A tyrosine sits on a helix of our target, a helix-turn-helix (HTH) binding domain-like protein from Bastillevirinae, with serines, lysines and arginines nearby. Facing it is an 89-residue helical minibinder. Every structure and binding verdict here comes from prediction, and none has been measured.

The target: MKTVPKRLKKYRMDSGYTIYSLADRLKVNFSTVSYWENGIKFPRPNKMMELEEIFGVSYRELFSDLSKEEVREIELRKNK

The starting binder: DVDEEELRRLKREFVVYFLREQREKYEKELDDDDEEAADDARNALAYIGELLEAIEAGDDEAYKLVFWMFELDDRFDEFLKKYLKEKNQ

A model of the two together, with the target as the first chain:
Amino acid sequence: MKTVPKRLKKYRMDSGYTIYSLADRLKVNFSTVSYWENGIKFPRPNKMMELEEIFGVSYRELFSDLSKEEVREIELRKNK
Amino acid sequence: DVDEEELRRLKREFVVYFLREQREKYEKELDDDDEEAADDARNALAYIGELLEAIEAGDDEAYKLVFWMFELDDRFDEFLKKYLKEKNQ
């Protein structure tokens, strides 16, 4: 039951997307976006290219691990 | 007013309901002509099954993980408000 949160989550949130609105833009299920950003699944090449265009960074950055500090910061945002 | 134990129970019930809805959706996608979509559905169903099993076994980290993954806090708050209205009637 372990996930590896990816920086995709941070880029998505910083851009103002929910998992639902990003999923709508990419025409995928919102659970697919969640699986990507938690390291459970990796997007296929065409969806990866769409993500790179949306966020303006390489897939290597999108799928690098969130730091402990970044995870904690995101958790604190939810409590506000 | 809801104490911590009742809140924990409600969150677990909410997550189980959510996961069962997702399972039903993915089960329909197993028949998709697109092999990638069907494969995605199979993988999602396996993961949903693991989460449901862990929650049923009493693993409090499992339902908290689902809240994190699917950003359920706002949805749960709406559910909780409705629950409290019905309880006070």

Each mutant is built from, and compared with, the best design so far, which we call the reference. Replaced residues are always the binder's, and the partners they touch are the target's.

Problem. Leu65 touches target Met1 and Thr3, Phe70 lies against Phe30, Ser31, Ser34 and Tyr35, and Glu71 pairs with Lys9 and Arg12. Will L65K/F70M/E71Q let the binder engage the target more strongly?

Solution. No, far less strongly, by prediction. No reliable placement emerges. Losing an aromatic ring, a nonpolar contact and two salt bridges together is probably too much.

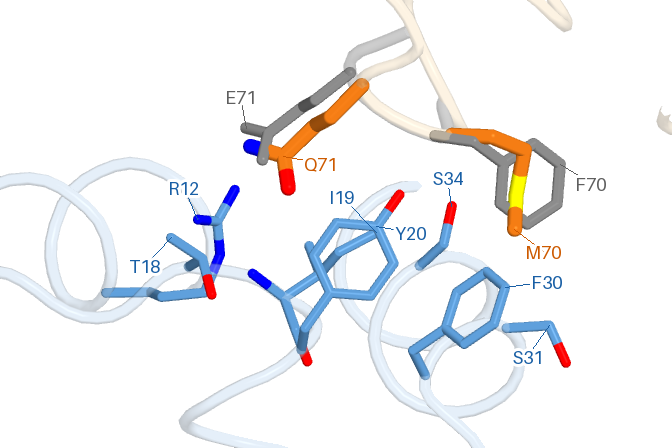
F70M and E71Q on the earlier pose near target Arg12 and Phe30, with old side chains gray, new ones orange and target residues blue. Each close-up shows one of several predicted models, with close polar atoms joined by dashes; the description keeps to bonds found in a majority of the models.

Problem. Lys25 grazes target Asn29, Tyr26 hydrogen-bonds to Ser31, Glu36 pairs with Arg44, and Trp68 contacts Pro5, Lys9, Asn38, Val71, Ile74 and Glu75. Would you expect K25Y/Y26W/E36D/W68F to help?

Solution. Yes, it should help, and it becomes the reference. Both new rings at 25 and 26 rest against target Asn29, perhaps offsetting Phe68's smaller footprint. Asp36 adds a backbone hydrogen bond with Arg44.

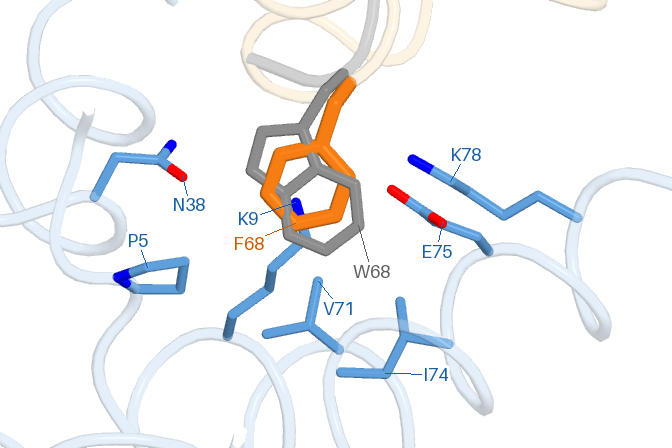
W68F beside target Lys9, Val71 and Glu75.

Problem. Glu50 and Leu65 touch target Met1, Glu61 has no steady partner, and Phe70 spans Ile19, Phe30 and Tyr35. How does E50D/E61Q/L65D/F70G affect recognition?

Solution. Predicted recognition suffers badly, and the binder finds no dependable position. Glycine probably leaves a hole where the ring was, while aspartate suits methionine poorly.

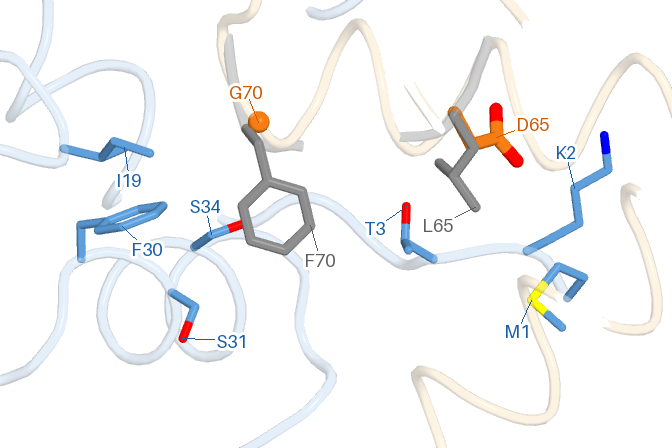
F70G and L65D on the earlier pose, near target Met1 and Phe30.

Problem. Phe68 contacts target Lys9, Val71 and Glu75, Phe70 fills its aromatic niche, and Glu71 pairs with Arg12. Would F68A/F70W/E71A mature affinity?

Solution. No, it erodes predicted affinity. Trp70 keeps most contacts and hydrogen-bonds to target Ser31, but Ala68 only brushes Lys9 and Ala71 has no partner. Those losses may outweigh the larger ring.

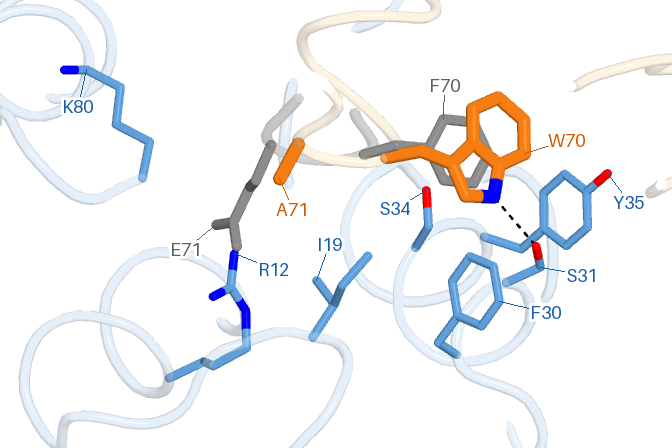
F70W and E71A near target Arg12, Phe30 and Tyr35.

Problem. Gln22 leans on target Phe30 and hydrogen-bonds to Ser31. Will Q22D strengthen engagement?

Solution. Yes, the predicted grip is stronger, and we keep it. Asp22 leaves target Phe30 and hydrogen-bonds to both Asn29 and Ser31. A short acceptor seems well matched to these polar groups.

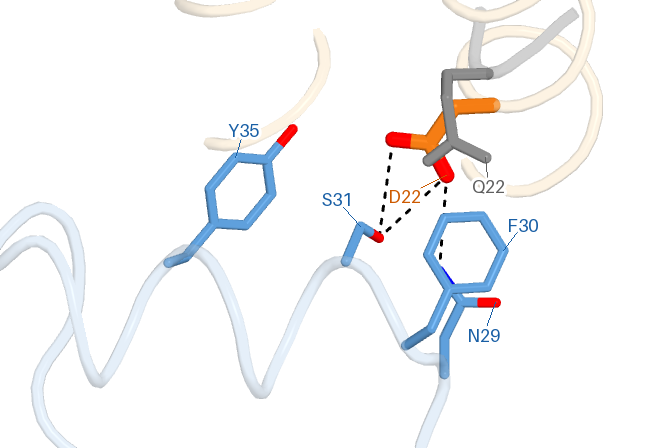
Q22D with target Asn29, Phe30 and Ser31.

Problem. Tyr25 rests on target Asn29, Glu71 pairs with Arg12 and Lys78, and Arg75 hydrogen-bonds to Tyr20. Would you expect Y25K/E71R/R75K to help?

Solution. No, it should hinder engagement severely. The complex is no longer modelled convincingly. Repulsion between Arg71 and the target's positive residues is a likely contributor.

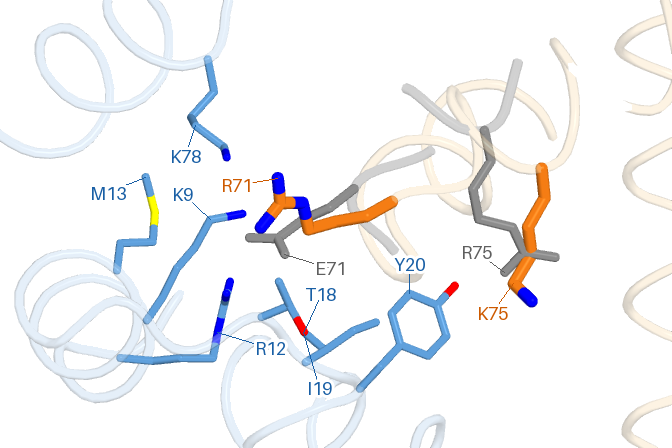
E71R and R75K near target Arg12, Tyr20 and Lys78.

Problem. Leu51 touches target Met1. What does L51A do to recognition?

Solution. Predicted recognition suffers. Ala51 still reaches Met1 but presumably covers less of it, and binder Arg75 loses its bond to target Tyr20.

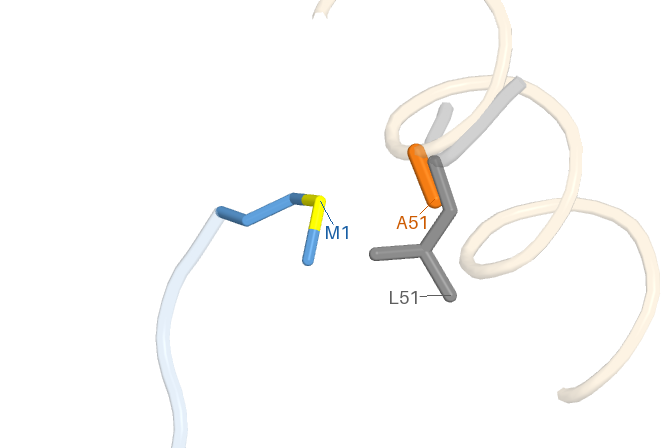
L51A beside target Met1.

Problem. Asp22 bonds to target Asn29 and Ser31, Asp40 pairs with Lys41 and Arg44, and Ile48 skims Tyr35. Is D22H/D40T/I48Q an affinity-maturing change?

Solution. No, computed affinity falls sharply. His22 retains both hydrogen bonds and Gln48 makes one to target Tyr35, but Thr40 forfeits two salt bridges, a plausible cause. Binder Tyr47 also comes off Tyr35.

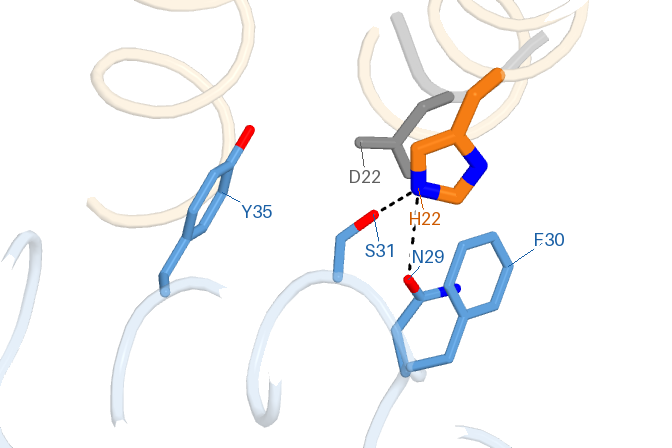
D22H with target Asn29, Phe30 and Ser31.

Problem. Asp32 and Asn43 have no steady partners, while Tyr47 contacts target Met1, Tyr35 and Ile40. Will D32S/N43V/Y47F make engagement stronger?

Solution. Yes, stronger as modelled, giving a new reference. Phe47 adds target Thr3, Val43 meets Lys41, and Ser32 stays free. A less polar face may suit this patch, though we cannot apportion the credit.

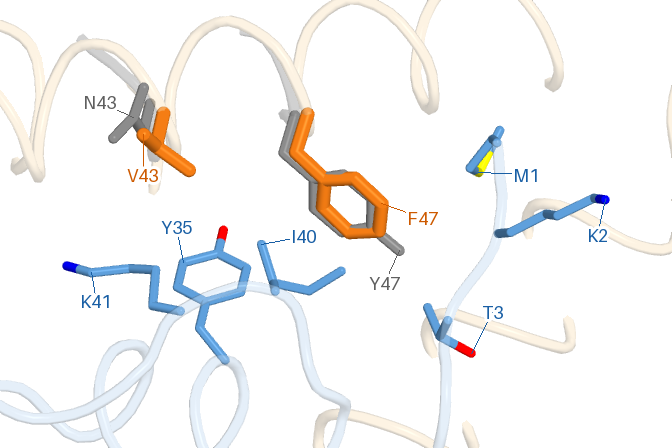
Y47F and N43V near target Thr3, Tyr35 and Lys41.

Problem. Tyr25 touches target Asn29, Asp40 pairs with Lys41 and Arg44, and Met69 and Phe70 both press against Tyr35. Should Y25H/D40W/M69Q/F70N help?

Solution. No, it should hinder engagement greatly. Trp40 gains surface contact but lacks the salt bridges. Gln69 and Asn70 form hydrogen bonds yet abandon target Tyr35, suggesting that polar bonds substitute poorly for nonpolar packing here.

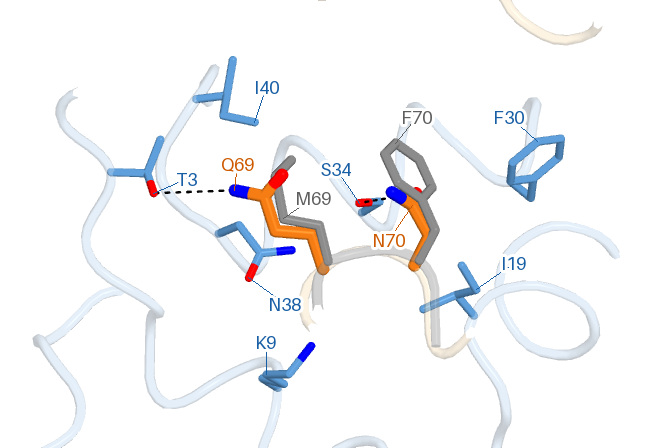
M69Q and F70N near target Thr3, Ser34 and Asn38.

Problem. Return to Leu51, against target Met1. How does L51F change recognition?

Solution. Recognition is predicted to suffer. Phe51 still touches Met1, so the contacts offer little explanation. With alanine also worse, leucine's size and shape may fit best.

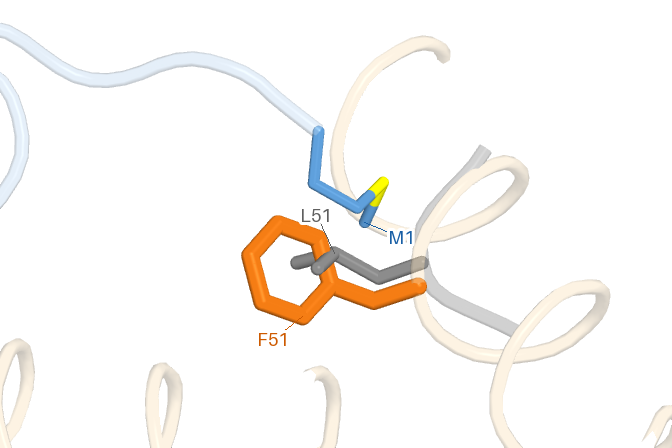
L51F beside target Met1.

Problem. Met69 lies against target Tyr35 and Asn38, with a backbone hydrogen bond to Ser34. Would M69R count as affinity maturation?

Solution. No, it erodes predicted affinity steeply. Arg69 hydrogen-bonds to target Thr3 but leaves Tyr35, and binder Phe47, Leu51 and Leu65 each lose a contact with Thr3 or Met1. The charged group apparently disrupts a nonpolar cluster.

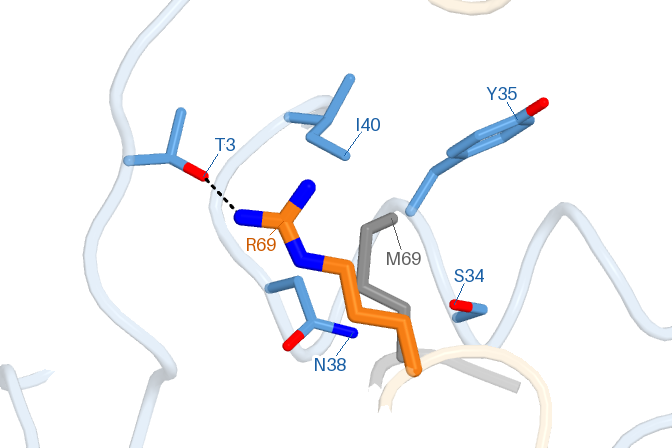
M69R among target Thr3, Tyr35 and Asn38.

Problem. Phe18 touches target Phe30, while Ala44 and Met69 touch Tyr35. Will F18Y/A44F/M69Y let the binder engage more strongly?

Solution. No, less strongly in the prediction. Phe44 reaches further, to target Ile40 and Lys41, but Tyr18 nearly loses Phe30, and both Tyr69 and binder Trp26 part from Tyr35. The added bulk may crowd the site.

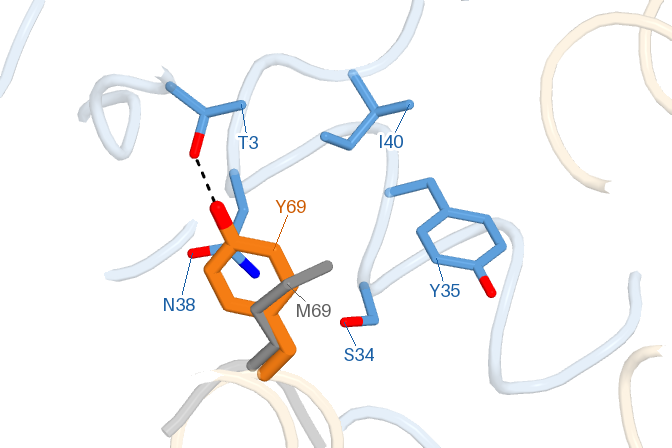
M69Y among target Thr3, Tyr35 and Asn38.

Problem. Val16 has no steady partner, Asp36 pairs with target Arg44, Ala44 touches Tyr35, and Glu71 pairs with Lys9 and Arg12. Would you expect V16A/D36E/A44I/E71D to help?

Solution. Yes, it should help, and all four replacements carry forward. Asp71 adds a salt bridge to target Lys78, possibly the source of the gain. Glu36 and Ile44 keep their partners, and Ala16 still has none.

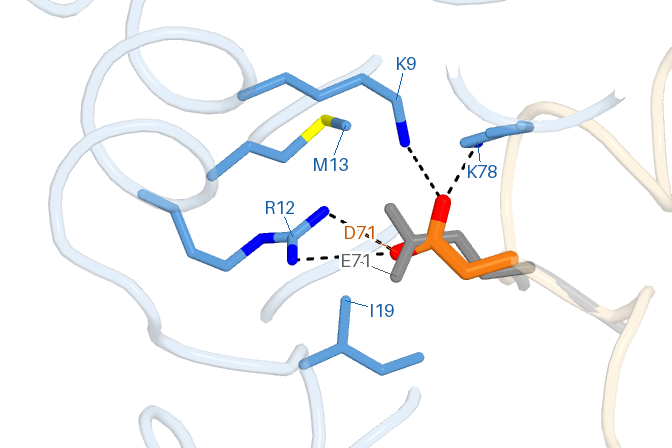
E71D with target Lys9, Arg12 and Lys78.

Problem. Trp26 engages target Ser31 and Tyr35, Val43 grazes Ile40, Glu50 touches Met1, and Arg75 bonds to Tyr20. What happens to recognition with W26S/V43L/E50L/R75F?

Solution. Predicted recognition suffers heavily. The other three replacements keep their neighbours, but Ser26 loses both, probably being too short. Phe75 also cannot supply the hydrogen bond to target Tyr20.

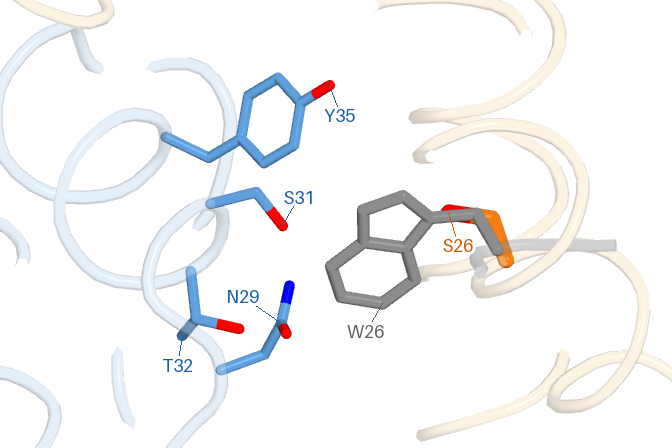
W26S near target Ser31 and Tyr35.

Problem. Asp39 has no steady partner, Ile44 touches target Tyr35, and Arg75 bonds to Tyr20. Would D39E/I44A/R75E mature affinity?

Solution. No, predicted affinity stays flat, and the reference stands. Ala44 still touches target Tyr35, and Glu75 still bonds to Tyr20, whose hydroxyl can donate or accept. Both positions seem to allow some latitude.

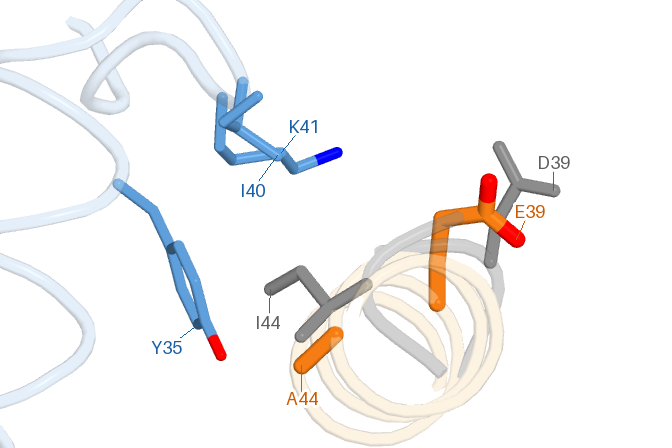
I44A and D39E near target Tyr35 and Lys41.

Problem. Asp22 bonds to target Ser31 and Tyr35, Tyr25 touches Asn29, Glu36 pairs with Arg44, and Phe47 contacts Met1, Thr3, Tyr35 and Ile40. Will D22A/Y25L/E36D/F47M strengthen engagement?

Solution. No, it is predicted to be far weaker. The binder shifts to another pose, with Met47 against target Met48 and Tyr59 and the other three unpartnered. Since Asp36 served in earlier references, suspicion falls on the lost rings and hydrogen bonds.

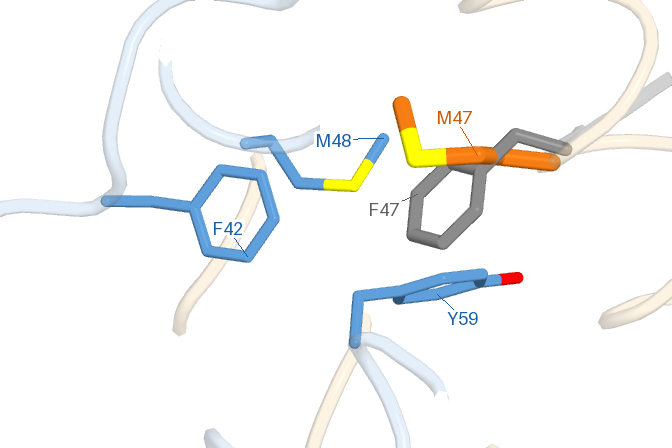
F47M near target Phe42, Met48 and Tyr59, with the old binder laid onto the new pose.

Problem. Ile44 sits against target Tyr35. Would you expect I44Q to help?

Solution. No, it should hinder engagement greatly. Gln44 keeps that contact and adds target Lys41, so lost contacts are not the explanation. Alanine and isoleucine both serve here, suggesting that a polar amide is costly beside the ring.

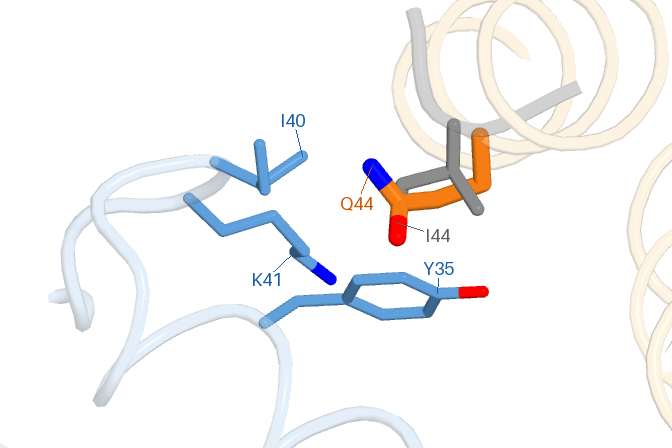
I44Q with target Tyr35, Ile40 and Lys41.

The best design is therefore the V16A/D36E/A44I/E71D mutant, with a confidently modelled interface and far better predicted binding than the start.

Its sequence: DVDEEELRRLKREFVAYFLREDREYWEKELDSDDEEAADDARVILAFIGELLEAIEAGDDEAYKLVFFMFDLDDRFDEFLKKYLKEKNQ

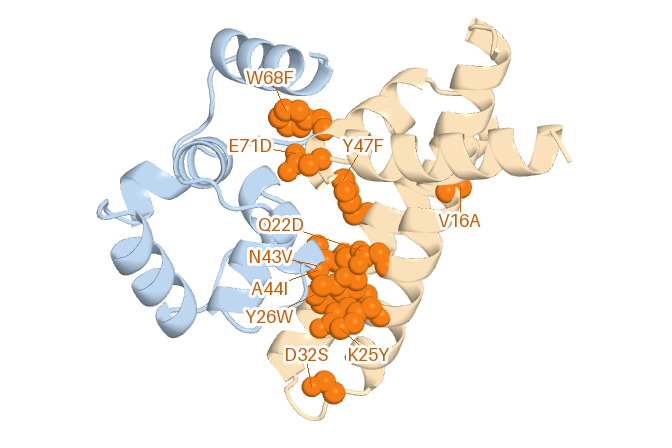
The final complex, target pale blue and binder pale orange, with side chains that differ from the start as orange spheres.

What does this target want? The predictions favor a nonpolar collar around its Tyr35, made of binder Trp26, Phe47, Met69, Phe70 and alanine or isoleucine at 44. They favor Leu51 against target Met1, and the best design also keeps Leu65 there and Phe68 against target Lys9 and Val71.

Around that core, they favor binder Asp22 as a hydrogen-bond acceptor for target Ser31, and acids facing the target's positive charges: position 71 toward Lys9, Arg12 and Lys78, and positions 40 and 36 toward Lys41 and Arg44.

The clearest things to avoid, each tested alone, are glutamine at binder position 44, arginine at 69, and alanine or phenylalanine at 51. Combined replacements also argue, less directly, against stripping the rings from 26, 47 or 70, or the negative charge from 40 or 71.